Designing a minibinder against a Streptomyces peptidase inhibitor of family I36

The target is a Streptomyces protein of peptidase inhibitor family I36, or possibly one domain of it.

Target sequence: MIFRRTVYAAVGGLIAAGTLTATAPTASAATGCEATTKSWTCSVSWGSSKGDFTGSGSSTHAKGWVKDDDDDGDCVQIVITWYGSGGKKDTDYSPQACPQGNKDTFDKMPGDSPYWSPSAVKIAIQKV

Starting binder: QSALELFLQSEPFRRLYEAFKDDDRKEDLERFMTSEARKAVIGDEGGAPPFPGDMPILARMTEEQDAAFDAFYEALKAQQ

Predicted complex (target, then binder):
């Protein structure tokens, strides 16, 4: 395979997400998540998250935290979608972080026993 | 036409390709899509490496990219 190690980044938001982290974003162009093969960072006006991808194959972990950054009475949650061979798909939900300032940690793996080897992952931040 | 060629011309494949055509991840996604299609349709196991190594990590997609990706994966599942 000639592929360089490649990281998907959010369209239209990747460069802005980096800028947003540096410039204290409240913007209408809410940036979402960006990620590498090793880690992710999510930052929007109402929530934030950071974490690491560790392990390999069926022992892959997404370990991180999610934080409520807004006092509007809603909670903040990370959604992790794992994709594997044969059309395997598993959706994991972090704890719901609330109230404002509260941070919750999580450790998620693809599958539900048996765990399986992912071929792609999607990271999203949502208000609940 | 071979089964693989038919799948590469299918609506779910073309939809996802179109959704990423102006995306800077386009080339890597095309390789991923082709590798997954070959695995699902003809059993070619020369697929993408294990995560978290070289696998694409899909962070922040447009609504259409997100929907197209999910539709593509459902189409892969239907081949199994």
């Amino acid at each position: 395979m000639i592929f360089r190690r490649t990281v998907y980044a959010a369209v239209g938001g990747l460069i802005a997400a980096g800028t947003l982290t540096a410039t204290a974003p409240t913007a209408s162009a809410a940036t979402g998540c960006e990620a590498t093969t090793k880690s992710w960072t999510c930052s929007v006006s109402w929530g934030s998250s950071k974490g690491d991808f560790t392990g390999s194959g069926s022992s892959t972990h997404a370990k991180g935290w999610v934080k409520d950054d807004d006092d509007d009475g809603d909670c903040v949650q990370i959604v992790i979608t794992w994709y594997g061979s044969g059309g395997k798909k598993d959706t994991d939900y972090s704890p719901q972080a609330c109230p404002q300032g509260n941070k919750d940690t999580f450790d998620k793996m693809p599958g539900d026993s048996p765990y399986w080897s992912p071929s792609a992952v999607k990271i999203a931040i949502q208000k609940v | 036409q071979s089964a693989l060629e038919l799948f590469l011309q299918s609506e779910p494949f073309r939809r996802l390709y179109e959704a990423f055509k102006d995306d800077d991840r386009k080339e890597d996604l095309e390789r991923f899509m082709t590798s997954e299609a070959r695995k699902a349709v003809i059993g070619d196991e020369g697929g993408a490496p294990p995560f978290p190594g070289d696998m694409p990590i899909l962070a922040r997609m447009t609504e259409e990219q997100d929907a197209a990706f999910d539709a593509f994966y459902e189409a892969l599942k239907a081949q199994q």

All structures and effects described here are computational predictions, evaluated where the two proteins meet, and none is an experimental measurement.

The first mutant changes A to L at position 59 and F to A at position 69. Predicted binding is greatly reduced. In the starting binder, loop residue A59 rests against the target's C33, E34 and A35, while F69, in helix 4, lies against target Y83. The mutant cannot be placed reliably on the target. Leucine may crowd a tight site and alanine removes an aromatic contact, but the two effects cannot be separated.

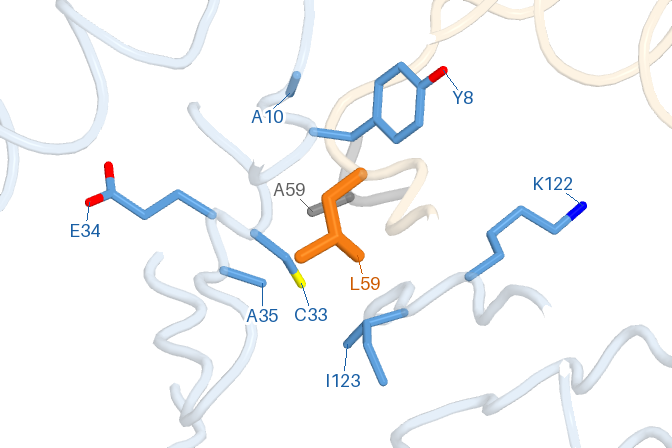
A to L at position 59, overlaid on the earlier pose near target C33, E34 and A35, with the old side chain gray, the new one orange and target residues blue. Here and below, any dashes link polar atoms that lie close in one sampled model; the description keeps to bonds found in a majority of the models.

With L to R at position 29 and P to S at position 52, computed binding goes down. Binder L29, in helix 3, has no consistent contact with the target, and P52 touches target S56. The mutant's placement is uncertain, so a disturbed helix and a more flexible loop both remain possible causes.

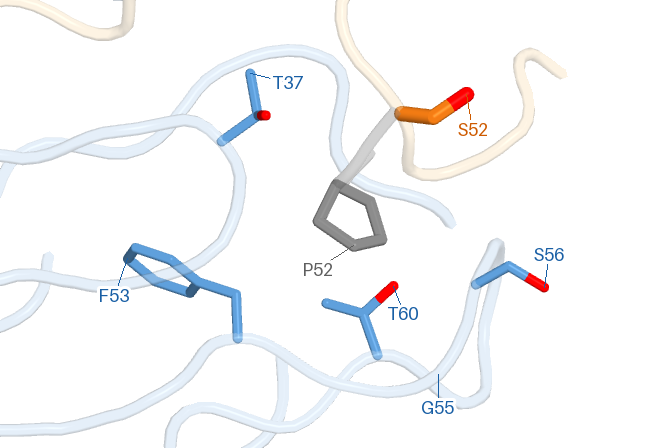
P to S at position 52, overlaid on the earlier pose near target T37, F53 and S56.

Substituting D to H at position 66 lowers predicted affinity. From helix 4, binder D66 forms a salt bridge with target K122. Histidine lacks the negative charge, and the mutant has no well-defined binding mode, which suggests that this charge pair helps hold the helix on the target.

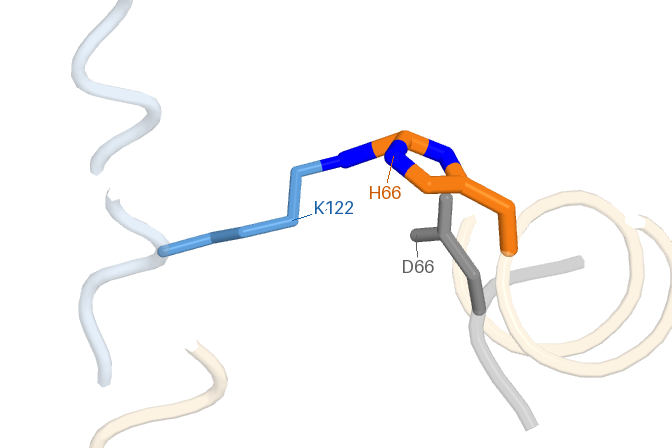
D to H at position 66, beside target K122.

The next mutant combines R to N at position 25 with E to Y at position 36, and the modelled interface deteriorates sharply. Both sit in helix 3, where R25 makes no lasting target contact and E36 only grazes target S119. No dependable complex emerges, and such sparse contacts do not explain the loss.

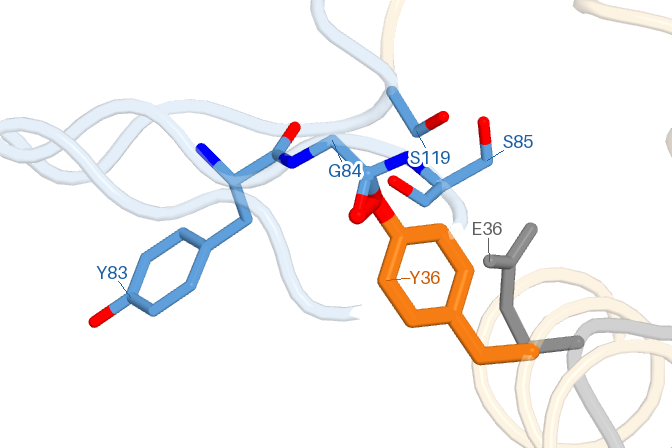
E to Y at position 36, near target Y83, G84, S85 and S119.

Predicted binding is essentially unchanged by F to M at position 51 together with R to P at position 60. Binder loop residue F51 lies against target F53, T60, P118 and V121, but M51 keeps no regular contact as the binder repositions. P60 meets target S28, whereas R60 brushes A30 and C33. F51 thus seems dispensable in this combination, and the starting binder remains the parent sequence.

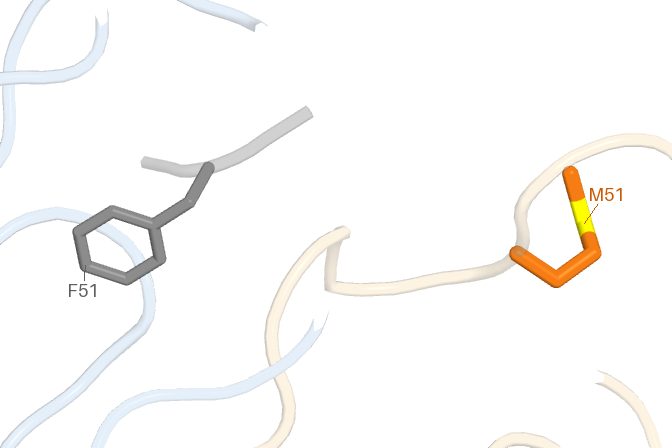
F to M at position 51, with the old binder overlaid on the new pose and no target residue near enough to draw.

D to R at position 54 and R to G at position 60 together raise predicted affinity greatly. Neither residue at loop position 54 holds a target contact, and G60 only skims target S28, T31 and C33. The main changes lie elsewhere, as the binder shifts: its M55 takes over target F53 and P118 from F51, and its P56 reaches target A120. Glycine's small size and flexibility may let this segment settle differently, though position 54 could also contribute. This mutant becomes the parent sequence.

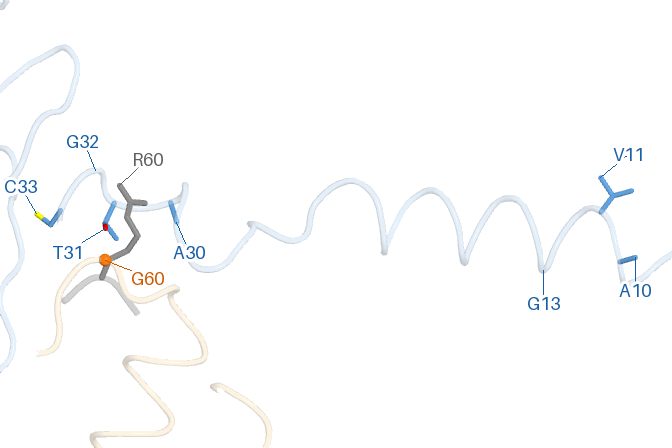
R to G at position 60, near target A30, T31, G32 and C33.

When T to E at position 62 is paired with Q to A at position 80, computed binding drops steeply. In the parent sequence, loop residue T62 touches target A27 and the terminal Q80 touches target G86. The mutant's position on the target is unresolved. Glutamate may be a poor neighbor for a small nonpolar side chain, but the altered terminus could matter too.

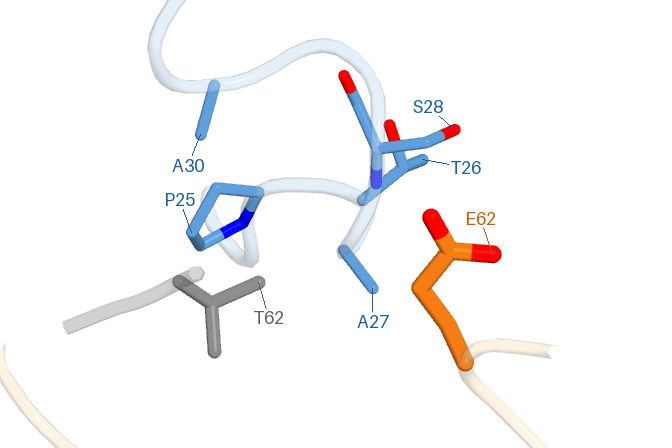
T to E at position 62, overlaid on the earlier pose near target T26, A27 and S28.

On its own, E to P at position 36 greatly reduces predicted binding. Binder E36 has only glancing contact with target S85 and S119, and proline has none that persists. The binder moves, and its I57 loses target K38. Proline may distort helix 3, although the earlier tyrosine mutant leaves open that glutamate itself is useful here.

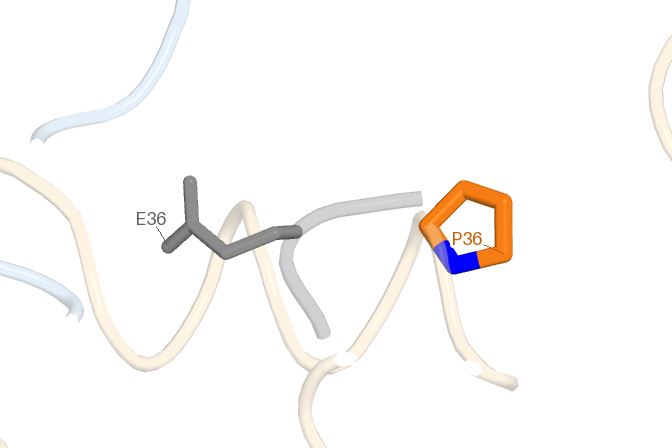
E to P at position 36, with the old binder overlaid on the new pose and no target residue within drawing range.

The modelled interface deteriorates markedly with A to G at position 59. Alanine sits against target C33 and E34, whereas glycine hardly reaches C33. The binder shifts, separating its M55 from target F53, its I57 from K38 and its K77 from G87. Taken with the leucine mutant, this suggests a site suited to a methyl group, which fills a small space and restrains the backbone more than glycine does.

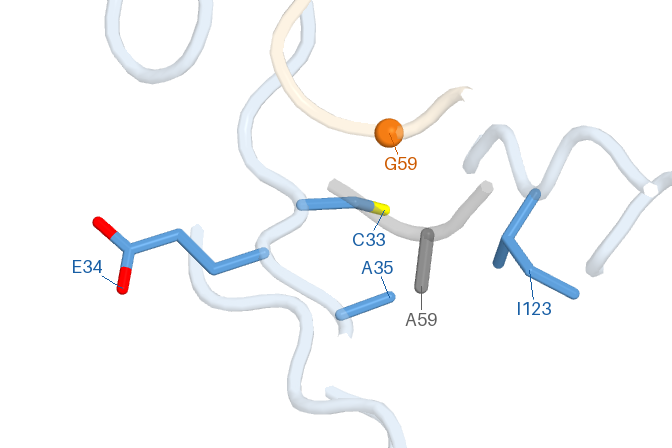
A to G at position 59, beside target C33, E34, A35 and I123.

Another mutant carries T to I at position 62 and Q to T at position 80. Predicted affinity falls a long way. The parent sequence's contacts with target A27 and G86 give way to an uncertain placement. Since both charged and hydrophobic replacements at 62 accompany large losses, charge alone is an unlikely explanation, and Q80 is replaced both times.

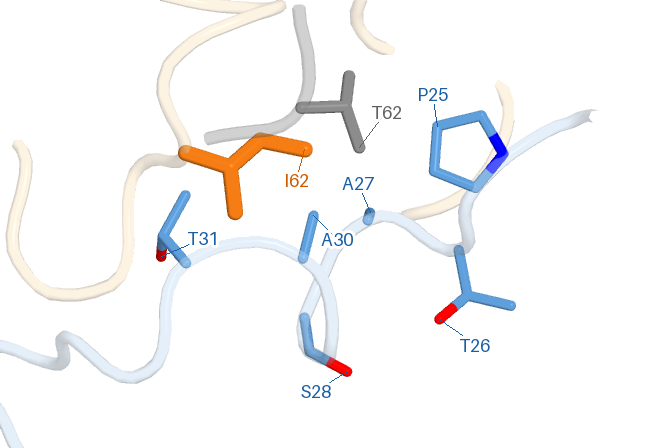
T to I at position 62, overlaid on the earlier pose near target A27, S28 and A30.

Changing L to D at position 58 sends computed binding far down. L58 lies in the binder's strand, making backbone hydrogen bonds to target V121 and I123 while its side chain rests on K122. The mutant finds no settled binding mode. Aspartate might seem a good partner for lysine, but it favors strands poorly and probably cannot replace leucine's nonpolar contact.

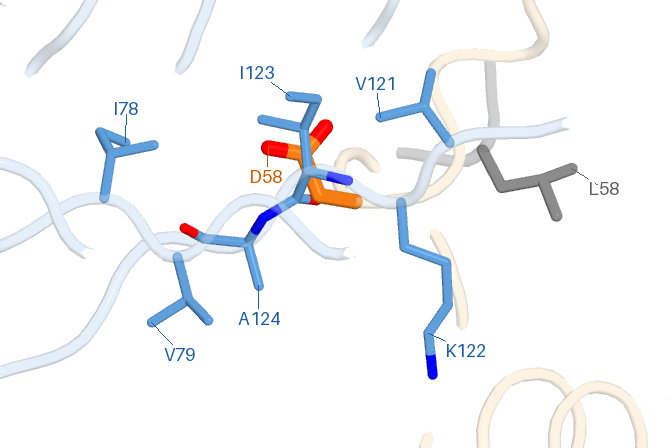
L to D at position 58, overlaid on the earlier pose near target V121, K122 and I123.

F to K at position 32, combined with G to R at position 60, reduces predicted binding severely. From helix 3, F32 covers target S119 and A120, while lysine retains only S119. The restored R60 meets target E34, but the binder shifts: its L58 loses the backbone bond to target I123, M55 leaves S119 and I57 leaves K38. This fits the idea that glycine helps seat the strand, though losing the aromatic ring could equally be responsible.

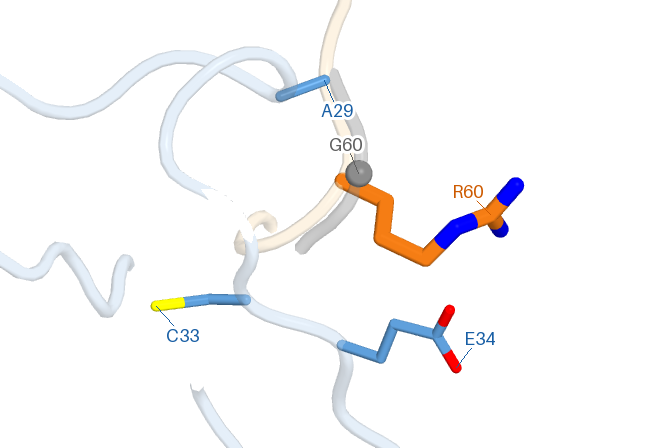
G to R at position 60, with the old binder overlaid on the new pose near target A29, C33 and E34.

With L to E at position 58, predicted affinity again falls sharply. Leucine's backbone pairing and its contact with target K122 are replaced by an ill-defined complex. The longer acid fares poorly too, so the difficulty is probably negative charge or lost hydrophobic surface rather than reach.

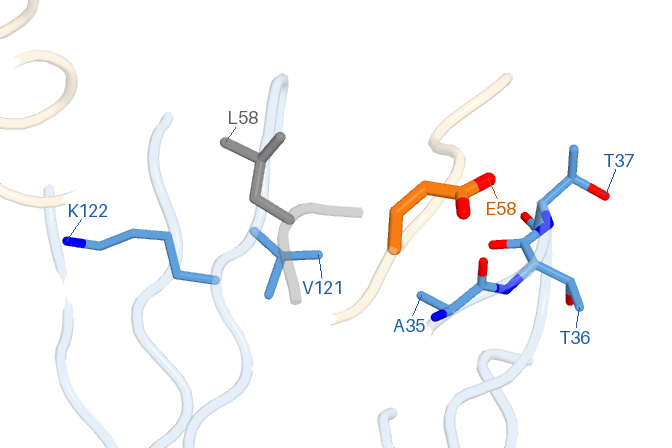
L to E at position 58, overlaid on the earlier pose near target A35, V121 and K122.

The modelled interface improves with P to I at position 56. In the binder's strand, proline already touches target A120 and makes a backbone hydrogen bond with V121. Isoleucine keeps both and adds a backbone bond with S119. Unlike proline it has an amide hydrogen to donate, and its branched side chain suits strands, so extended pairing is the likely reason. Binder M55 also gains target W82, although I57 loses K38 and L58 loses its side-chain contact with K122. The substitution joins the parent sequence.

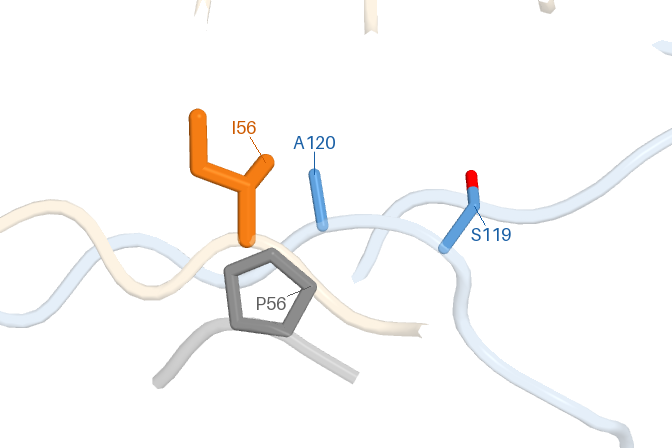
P to I at position 56, beside target S119 and A120.

Next come M to L at position 61 and Y to F at position 73, and computed binding goes up. Leucine keeps methionine's contact with target K122. In helix 4, phenylalanine gives up tyrosine's hydrogen bonds to the backbone of target G84 and K88, but lies against Y83, G87 and K88. Binder F69 also gains target A120. Better nonpolar fit may account for the gain, though neither substitution is tested alone. Both are carried forward.

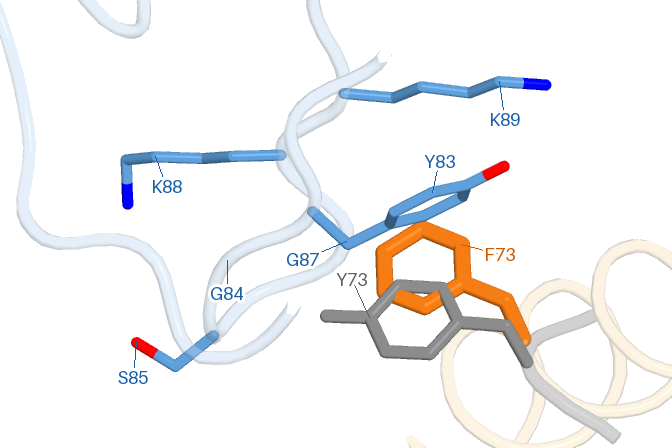
Y to F at position 73, near target Y83, G84, G87 and K88.

Predicted binding holds about level after D to P at position 24. Binder loop residue D24 touches target Y8, and proline lets that contact lapse, so it appears to contribute little. The parent sequence keeps D24.

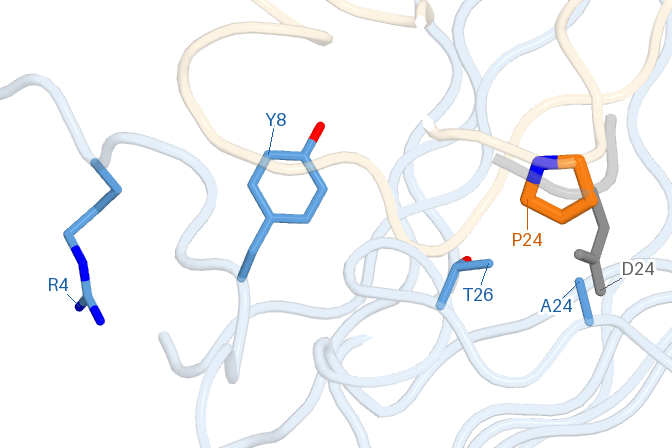
D to P at position 24, near target R4, Y8, A24 and T26.

Pairing L to Y at position 58 with F to D at position 69 makes the modelled interface deteriorate badly. In the current parent sequence, L58 once more rests on target K122, and F69 spans target Y83, A120 and K122. No reliable arrangement is found for the mutant. Tyrosine may be too bulky for the strand site, and aspartate removes a broad hydrophobic contact, as alanine does in the first mutant.

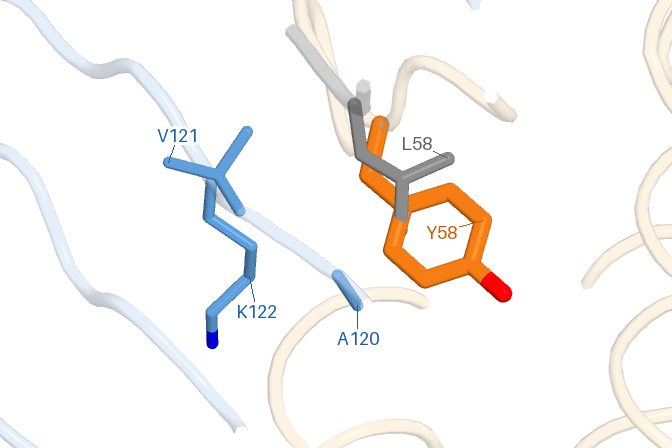
L to Y at position 58, overlaid on the earlier pose near target A120, V121 and K122.

Predicted affinity falls with L to M at position 58 and L to Y at position 61. Methionine preserves the backbone bonds to target V121 and I123, both new side chains still touch K122, and binder M55 gains target A120. The contacts do not account for the decline, although a poorer fit around the lysine is possible.

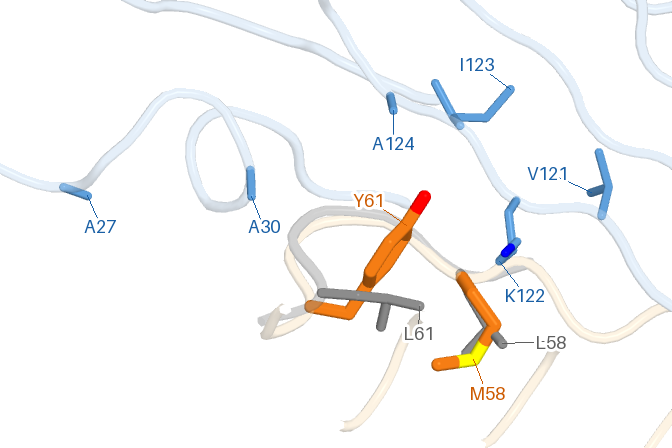
L to M at position 58 and L to Y at position 61, near target A27, V121, K122 and I123.

For L to H at position 61 with Q to I at position 65, computed binding goes down heavily. Binder L61 lies against target K122, while Q65, in helix 4, only just reaches target A27. The mutant cannot be positioned with certainty. Along with the tyrosine result, this hints that position 61 prefers an aliphatic side chain to a polar ring, though each comes with a second substitution.

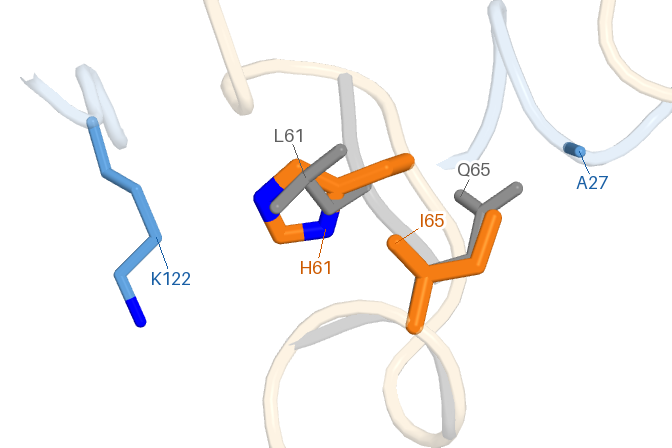
L to H at position 61 and Q to I at position 65, overlaid on the earlier pose near target A27 and K122.

The best design overall carries D to R at position 54, P to I at position 56, R to G at position 60, M to L at position 61 and Y to F at position 73. Its predicted binding is greatly improved over the start, and its interface is modelled with confidence.

Final binder: QSALELFLQSEPFRRLYEAFKDDDRKEDLERFMTSEARKAVIGDEGGAPPFPGRMIILAGLTEEQDAAFDAFFEALKAQQ

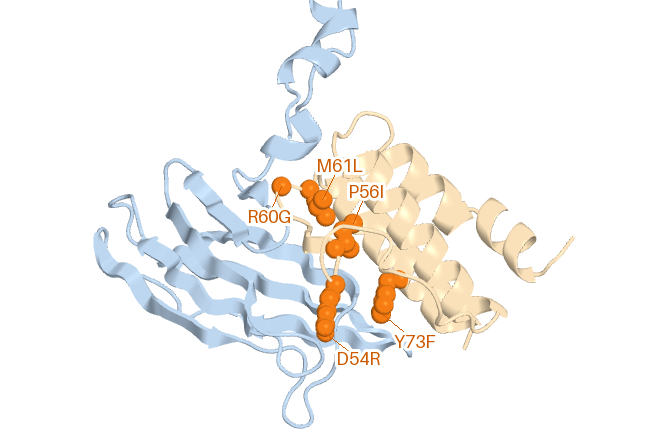
The whole final complex, with the target pale blue, the binder pale orange and the side chains that differ from the start shown as orange spheres.

The predictions favor a binder that pairs a short strand with the target's S119 to I123. Position 56 does better with isoleucine, whose backbone is free to hydrogen-bond, than with proline, and position 58 does best with leucine. Hydrophobic neighbors complete the site: binder M55 meets target F53, W82 and P118, I57 meets A35, F53 and V121, and F32 covers S119 and A120. Beyond the strand, small residues are favored, with A59 against target C33 and E34, and G60 making backbone hydrogen bonds to T31 and C33.

Target K122 appears to want both nonpolar cover, from binder L58, L61 and F69, and salt bridges, from D66 and D70 in helix 4. Around target Y83, the favored design places the rings of F69 and F73 and a hydrogen bond from D70.

The clearest things to avoid, each reducing predicted binding on its own, are acids at 58, glycine at 59, proline at 36 and histidine in place of D66. Evidence from paired substitutions also argues, less firmly, against bulk at 59, arginine at 60, polar rings at 61, and replacing F32, T62, F69 or Q80.